User: The target is an acyltransferase from Bacteroidota: MSIQQNLHLTCAHSIIIGKHTAIAANVTITDIHHPYIDIDIAIEKQDIEVGRVQIGEDSKIYNNVVILPNVIIGKHVTIGANSVVTKNIPDYCVAVGIPACIVKRYCFETQSWRKTDAQGNFID

The starting antibody Fv, numbered sequentially along each chain, is: VH: QVQLVQSGAEVKKPGSSVKVSCEASGVTFRNHEISWVRQAPGQGLEWMGGINPYDDSTNYAQKFQGRVTITADGLTSTVYMELSRLRSEDTAVYFCAREVSLGGSPHLAFDIWGQGTMVTVSA VL: DIQMTQSPSSLSASVGDRVTITCRASQSIDDFLNWYQQKPGKAPSLLIFSASSLQSGVPSRFSGSGSGTDFTLTISSLQPEDFATYYCQQDLLLGYTFGQGTKVEIK

Predicted starting complex, target first:
Amino acid sequence: MSIQQNLHLTCAHSIIIGKHTAIAANVTITDIHHPYIDIDIAIEKQDIEVGRVQIGEDSKIYNNVVILPNVIIGKHVTIGANSVVTKNIPDYCVAVGIPACIVKRYCFETQSWRKTDAQGNFID
Amino acid sequence: QVQLVQSGAEVKKPGSSVKVSCEASGVTFRNHEISWVRQAPGQGLEWMGGINPYDDSTNYAQKFQGRVTITADGLTSTVYMELSRLRSEDTAVYFCAREVSLGGSPHLAFDIWGQGTMVTVSA
Amino acid sequence: DIQMTQSPSSLSASVGDRVTITCRASQSIDDFLNWYQQKPGKAPSLLIFSASSLQSGVPSRFSGSGSGTDFTLTISSLQPEDFATYYCQQDLLLGYTFGQGTKVEIK
């Protein structure tokens, strides 16, 4: 596992990073956020909610990526630079954007990487 | 040795259609997407769309959606591209190209190209 | 669509010169960039994939570098057979786009 400079890691419960995963510079990973549901209380005064974050093995998290609470990123996943990951990303995917969407996935039947829709389904 | 061999040059009138073939030889047809890329005279390369012969799934560039149809015949290992409602701006060389996943990575490139098919659209 | 802009549009150089061609993407494509060479009257051929990896059979005088939005193709010592047009191409998002091309003429 390699971690470049300026990793911002906020952990109240659990952040797991798998073997051989590479994290580029200026990545943010957090398992907490402040809810905004009670409109009578300032957001920073509301009790924190805690989730967990997991990143599988052999993944590449590019520069300036933000990974939000309750996100499970699978193994052999590429997250493109400047992305914000708000949802789970399955194994063997490439995801990019704000919010991150899947653009490629490995197809074991053809033994090749194929283009996908935002949900990781091969384009039909 | 893998080759993509295309059908011969075509001269067409505006409003008609053209169908160009691309026959694969020497390797597994089903495991690689075949794309079509065109080049107008003196111009750059423009991706039009592709087909995965494994499941006949297609994808098309937005510019050509509704005018281009790409099909595959697994028995002859041949991909066809049909472009309808031809205009003079469709005058170009049309290439087929094989898309591969290189080094087991999600990087895709066109490693083998057909020789090109000149399509001329004139009144 | 991701726009790919090459610079220069054309150049003239002598045999033995170092030649540098640039390609800029309108948004980050990480290292999802390929380079192709096209000789007059011929189909394109793959030179470099993944921004910097040489395709089999490509001479070592060709090299690629860059990531994100800015990429460079370098020919360290131009040879007569390198007279061609060079195209970059992104493969990150569907709707693959090519740069407009850079024509290299031998002086």
């Amino acid at each position: 596992m390699s971690i470049q400079q300026n990793l911002h890691l906020t952990c109240a419960h659990s952040i797991i990073i798998g073997k051989h995963t590479a994290i580029a510079a200026n990545v943010t990973i957090t398992d907490i956020h402040h809810p905004y549901i009670d409109i009578d209380i300032a957001i920073e005064k509301q009790d924190i909610e805690v989730g967990r974050v997991q990143i599988g093995e052999d993944s590449k998290i590019y520069n300036n990526v933000v990974i939000l609470p309750n996100v499970i990123i699978g193994k052999h996943v590429t997250i493109g630079a400047n992305s914000v990951v708000t949802k789970n990303i399955p194994d063997y995917c490439v995801a990019v954007g704000i919010p991150a969407c899947i653009v490629k996935r490995y197809c074991f039947e053809t033994q090749s990487w194929r283009k996908t829709d935002a949900q990781g389904n091969f384009i039909d | 040795q893998v080759q993509l061999v295309q059908s011969g040059a075509e001269v067409k009138k505006p409003g008609s259609s053209v169908k160009v073939s691309c026959e694969a030889s020497g390797v597994t047809f089903r495991n690689h997407e075949i794309s079509w890329v065109r080049q107008a005279p003196g111009q750059g390369l423009e991706w039009m769309g592709g087909i995965n012969p494994y499941d006949d799934s297609t994808n098309y560039a937005q510019k050509f959606q509704g005018r281009v149809t790409i099909t595959a015949d697994g028995l002859t290992s041949t991909v066809y591209m049909e472009l309808s409602r031809l205009r003079s701006e469709d005058t170009a060389v049309y290439f087929c190209a094989r898309e591969v996943s290189l080094g087991g990575s999600p990087h895709l490139a066109f490693d083998i190209w057909g020789q090109g098919t000149m399509v001329t659209v004139s009144a | 669509d991701i726009q790919m802009t090459q610079s220069p549009s054309s150049l003239s150089a002598s045999v033995g010169d170092r030649v540098t061609i640039t390609c800029r993407a309108s948004q980050s494509i990480d290292d999802f960039l390929n380079w192709y060479q096209q000789k007059p009257g011929k189909a394109p051929s793959l030179l470099i994939f993944s921004a910097s990896s040489l395709q089999s059979g490509v001479p070592s005088r060709f090299s690629g570098s860059g990531s994100g939005t800015d990429f460079t193709l370098t020919i360290s010592s131009l040879q007569p057979e390198d007279f061609a047009t060079y195209y970059c191409q992104q493969d990150l998002l569907l709707g693959y786009t090519f740069g407009q091309g850079t024509k290299v003429e031998i002086k």

Reply: Every structure and binding outcome here is a computed prediction, not a measurement.

User: What happens with heavy-chain S101L and P106S?

Reply: Both original residues touch target W113, and P106 also meets target V94 and K104. The predicted effect is strongly negative. No reliable pose emerges, perhaps because the proline shapes CDR-H3.

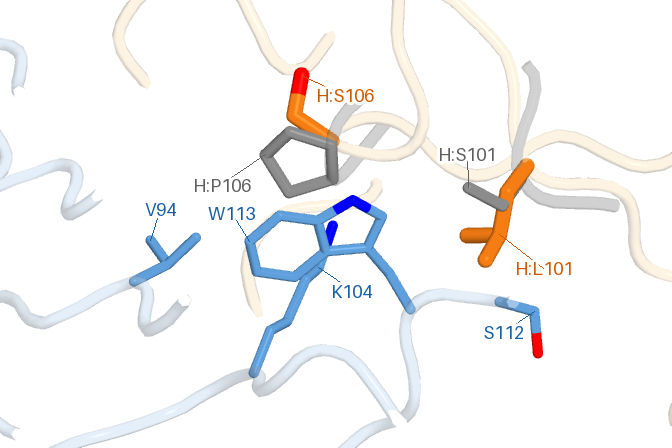
Heavy-chain S101L and P106S are overlaid on the earlier pose, old side chains gray and new orange, with target V94, K104 and W113 blue. Here and below, any dashes link polar atoms that lie close in one sampled model; the text goes by what most predictions agree on, which may be fewer bonds.

User: And heavy-chain N31D with light-chain L93T?

Reply: N31 grazes target T110 and S112, while L93 rests against target V103. Predicted binding is reduced. Placement is uncertain, but threonine may cover the valine less well.

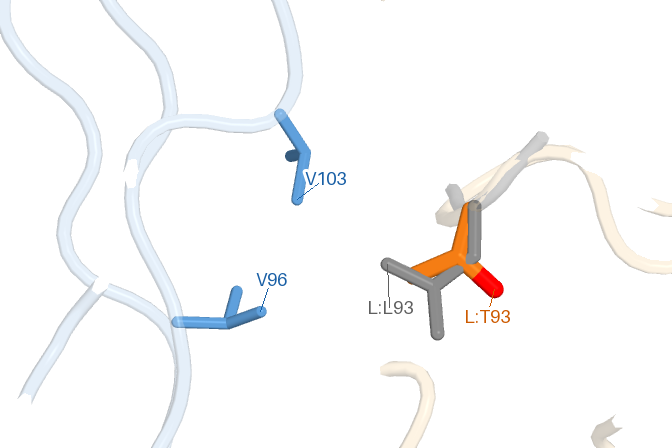
Light-chain L93T appears with target V96 and V103.

User: What about heavy-chain S101R with light-chain D30Y and L93I?

Reply: S101 touches target W113, D30 meets target Y62, G80 and A81, and L93 contacts target V103. The calculation strongly disfavors this round. Without a dependable pose, crowding by arginine or tyrosine is only a guess.

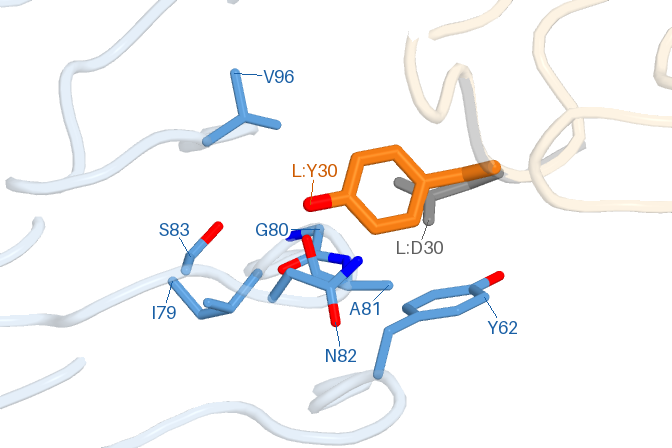
Light-chain D30Y is overlaid on the earlier pose near target Y62, G80 and A81.

User: How do heavy-chain D55E and S105A fare with light-chain L92D?

Reply: D55 salt-bridges target R114, the S105 backbone hydrogen-bonds to target W113, and L92 touches target V96. This variant is predicted to bind far worse. Its pose is unresolved, though burying a charge against valine could be costly.

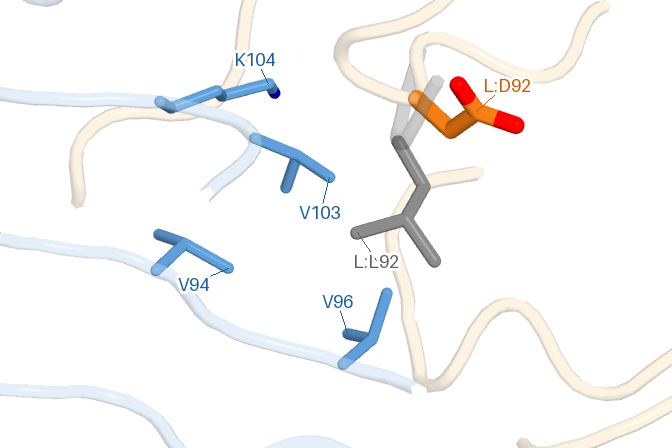
Light-chain L92D is overlaid on the earlier pose near target V94, V96 and V103.

User: What of heavy-chain N52Q, D55Q and S101F?

Reply: N52 and D55 engage target R114, and S101 touches target W113. Predicted binding is essentially unchanged, so the starting design remains the current lead. Both glutamines shift to target D124, while phenylalanine lies against target K104, W113 and R114, possibly offsetting the lost salt bridge.

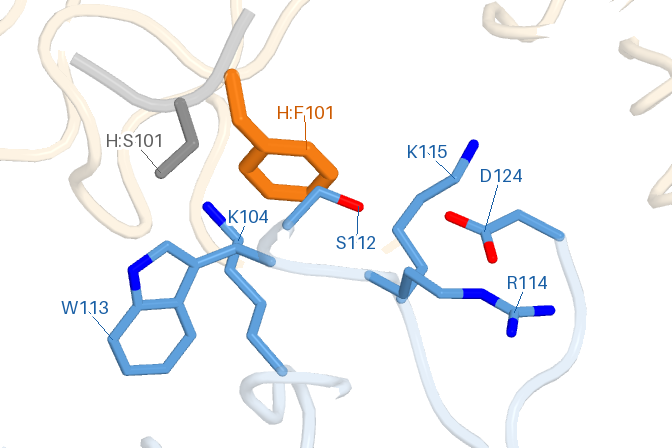
Heavy-chain S101F appears with target K104, W113 and R114.

User: And heavy-chain N31T with Y54L?

Reply: N31 brushes target T110 and S112; Y54 touches target T110 and hydrogen-bonds to target E109. The pair is inferior by the score. No trustworthy pose results, but leucine cannot supply tyrosine's hydroxyl, which may matter.

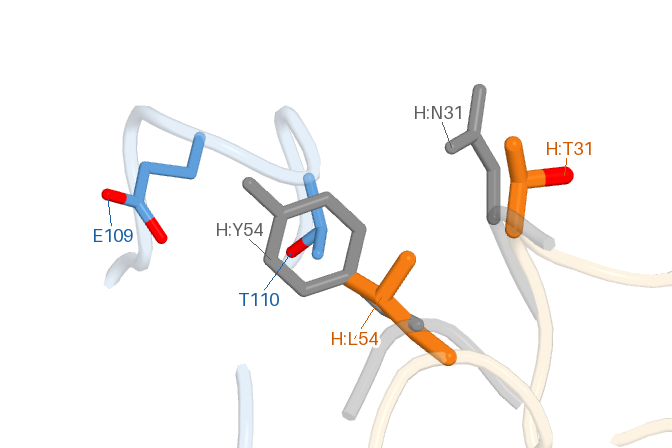
Heavy-chain N31T and Y54L appear with target E109 and T110.

User: What about heavy-chain P106A with light-chain F32V?

Reply: Both original residues rest on target V94, with P106 also meeting target K104 and W113. Predicted binding is sharply reduced. The new contacts are uncertain, though smaller side chains may leave this hydrophobic patch poorly covered.

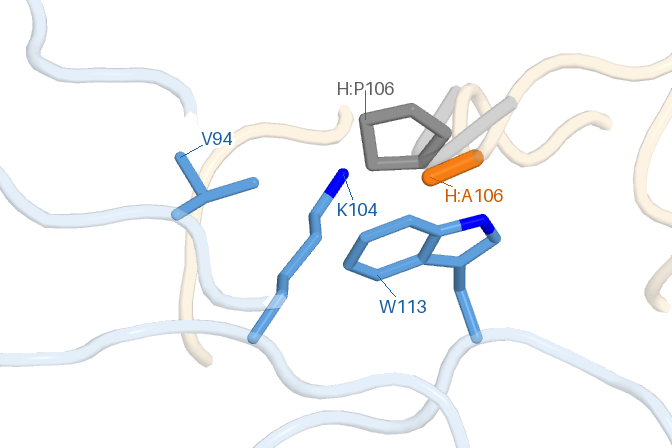
Heavy-chain P106A is overlaid on the earlier pose near target V94, K104 and W113.

User: How does heavy-chain N31K fare with light-chain Y96D?

Reply: N31 skims target T110 and S112, and Y96 hydrogen-bonds to target K115. The predicted effect is positive, making this the current lead. K31 hydrogen-bonds to the target E109 backbone and leans on T110. D96 salt-bridges target K115, while heavy-chain E33 and E99 lose their bridges to it and light-chain D91 loses its bridge to target K104. Either new interaction could explain the gain.

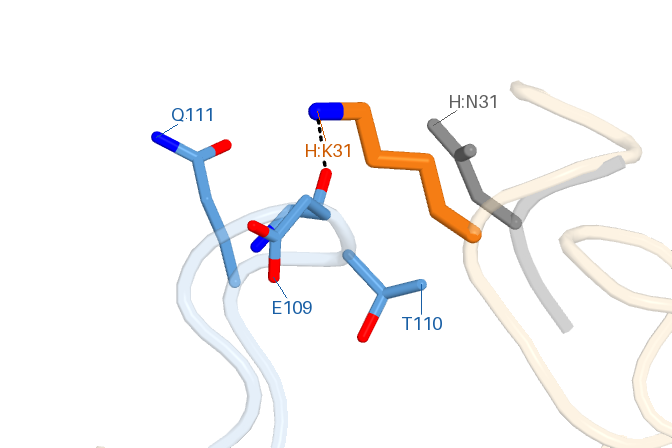
Heavy-chain N31K appears with target E109, T110 and Q111.

User: And heavy-chain S101N with light-chain D31E?

Reply: S101 contacts target S112 and W113; D31 salt-bridges target K60 and hydrogen-bonds to target Y62. The pair is predicted to bind worse than the current lead. N101 keeps serine's contacts, but E31 retains only the Y62 bond. Losing the bridge, plus heavy-chain G104 and L108 contacts with target W113, may be responsible.

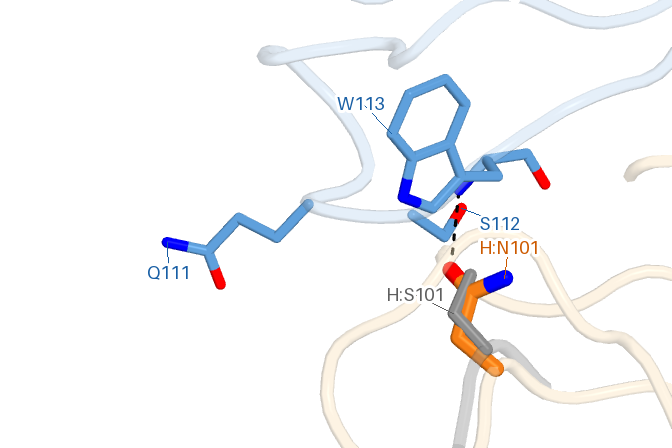
Heavy-chain S101N appears with target Q111, S112 and W113.

User: What of heavy-chain S105G and P106Y with light-chain L93W?

Reply: S105 bonds to target W113, P106 nestles against target V94 and W113, and L93 meets target V103 and K115. This round is far inferior by the score. No convincing pose forms; bulky rings and a looser loop may spoil the fit.

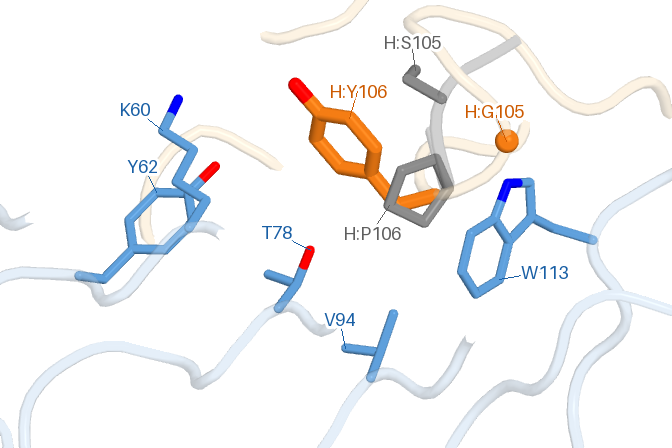
Heavy-chain S105G and P106Y are overlaid on the earlier pose near target Y62, V94 and W113.

User: What happens with light-chain D31E and D91E?

Reply: D31 engages target K60 and Y62, and the D91 backbone hydrogen-bonds to target K104. The calculation favors the pair, which becomes the current lead. E91 adds a salt bridge to K104 and a backbone bond to target K115, while light-chain F32 settles against target V94 and K104. E31 again keeps only its Y62 bond, so E91 seems the likelier contributor, though it is not isolated.

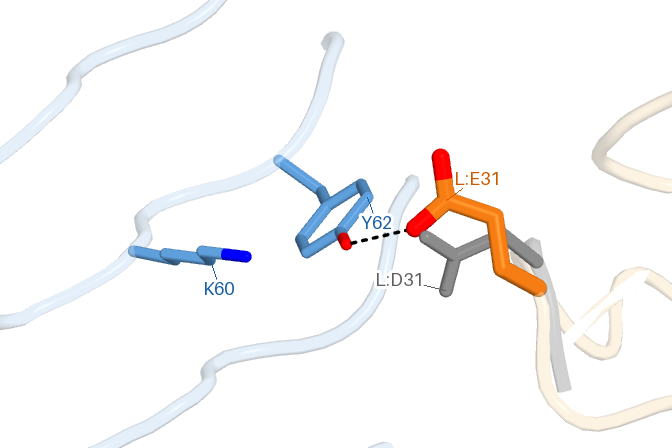
Light-chain D31E appears with target K60 and Y62.

User: And heavy-chain R30K, E33N and S101N?

Reply: R30 grazes target T110, E33 has no steady partner, and S101 contacts target S112 and W113. Predicted binding is improved, and all three changes join the current lead. K30 and N101 keep the old contacts, and N33 brushes target D124. Some contacts with target W113 disappear and heavy-chain E99 nears the like-charged D124, so the contacts do not explain the gain.

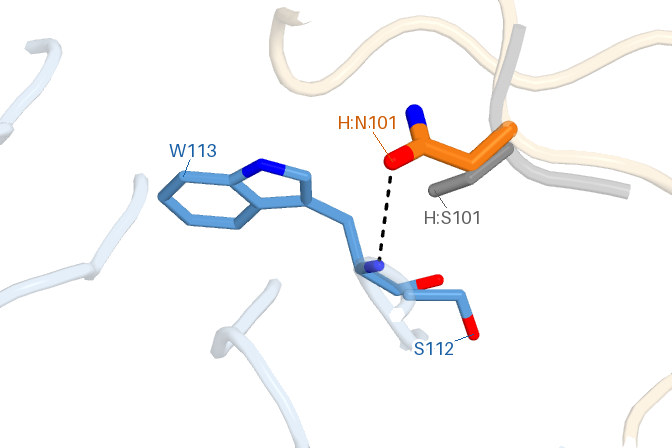
Heavy-chain S101N appears with target S112 and W113.

User: What about heavy-chain D55N with light-chain E91D?

Reply: D55 salt-bridges target R114, and E91 salt-bridges target K104. The predicted effect is strongly negative. The pose is unreliable, but neutralizing one acid and shortening the other may weaken both pairings.

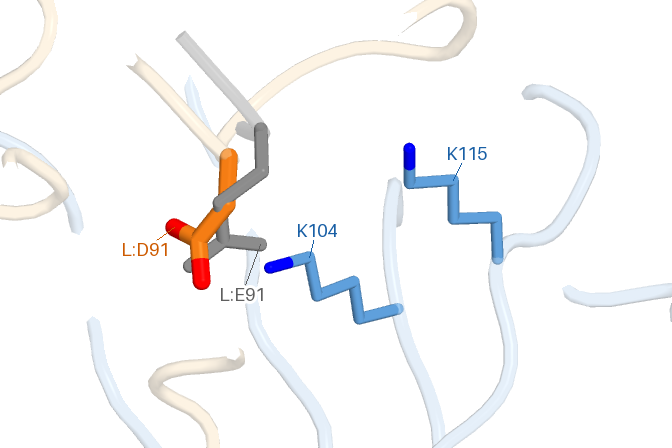
Light-chain E91D appears with target K104 and K115.

User: How do heavy-chain Y54K and P106Y fare?

Reply: Y54 lies against target E109 and T110, and P106 against target V94 and W113. They are heavily disfavored by the calculation. No clear placement emerges, as in every round replacing this proline, suggesting that its compact ring matters.

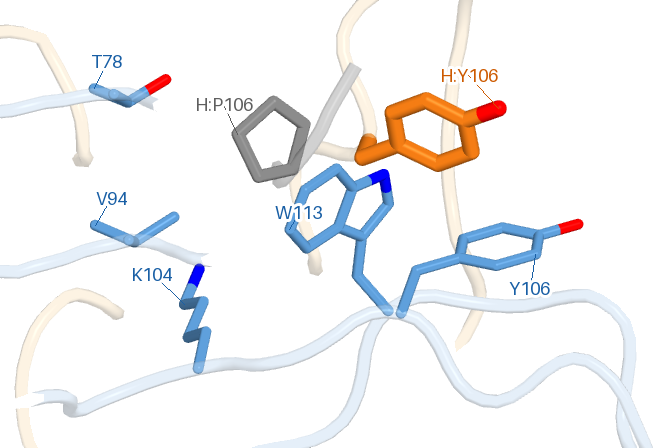
Heavy-chain P106Y is overlaid on the earlier pose near target V94, K104 and W113.

User: And heavy-chain V100T with light-chain E91D?

Reply: V100 has no stable target contact, while E91 engages target K104 and K115. Predicted binding is reduced. T100 still lacks a partner, and D91 keeps the K104 bridge but loses its backbone bond to K115. That loss may contribute, although contacts gained elsewhere cloud the explanation.

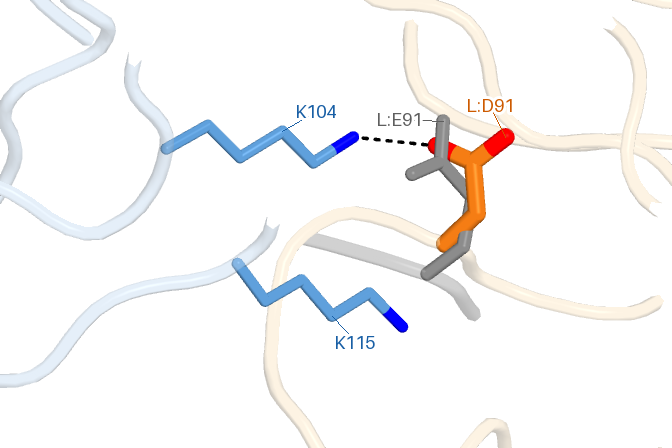
Light-chain E91D is shown beside target K104 and K115.

User: What of heavy-chain V100T with H107D?

Reply: V100 lacks a steady partner, and H107 only skims target K104. The variant is predicted to bind much worse. It has no dependable pose, and such sparse contacts cannot explain the drop; a distorted CDR-H3 is one possibility.

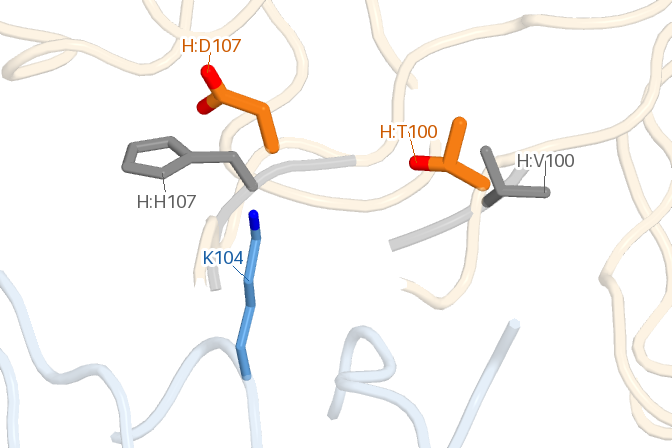
Heavy-chain V100T and H107D are overlaid on the earlier pose near target K104.

User: Which design comes out best overall?

Reply: The lead from round twelve, carrying heavy-chain R30K, N31K, E33N and S101N with light-chain D31E, D91E and Y96D. It is predicted to bind far better than the start, with moderate confidence in its modeled interface.

Its sequence is: VH: QVQLVQSGAEVKKPGSSVKVSCEASGVTFKKHNISWVRQAPGQGLEWMGGINPYDDSTNYAQKFQGRVTITADGLTSTVYMELSRLRSEDTAVYFCAREVNLGGSPHLAFDIWGQGTMVTVSA VL: DIQMTQSPSSLSASVGDRVTITCRASQSIDEFLNWYQQKPGKAPSLLIFSASSLQSGVPSRFSGSGSGTDFTLTISSLQPEDFATYYCQQELLLGDTFGQGTKVEIK

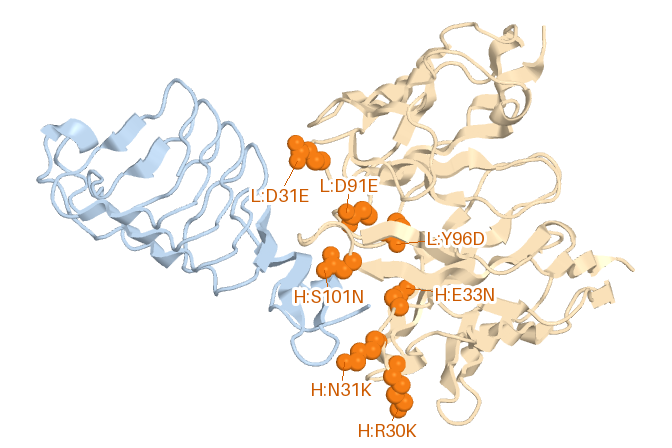
The final complex shows the target pale blue and the binder pale orange, with changed side chains as orange spheres.

User: What does this target want from a binder?

Reply: The predictions favor acids facing its basic residues: light-chain E91 at target K104, light-chain D96 at target K115, and heavy-chain D55 at target R114. Light-chain E31 also reaches target K60 in the final model, though not consistently across rounds.

They also favor a snug hydrophobic center, with heavy-chain P106 against target V94 and W113, light-chain L92 and L93 on target V96 and V103, and the ring of light-chain F32 along target K104. Heavy-chain K31 and Y54 offer a long side chain and an aromatic ring to target T110.

Combinations that replace the proline, make those leucines polar, shorten light-chain E91 or put an acid at heavy-chain H107 are disfavored. Every round combines changes, so these single-position preferences remain inferences.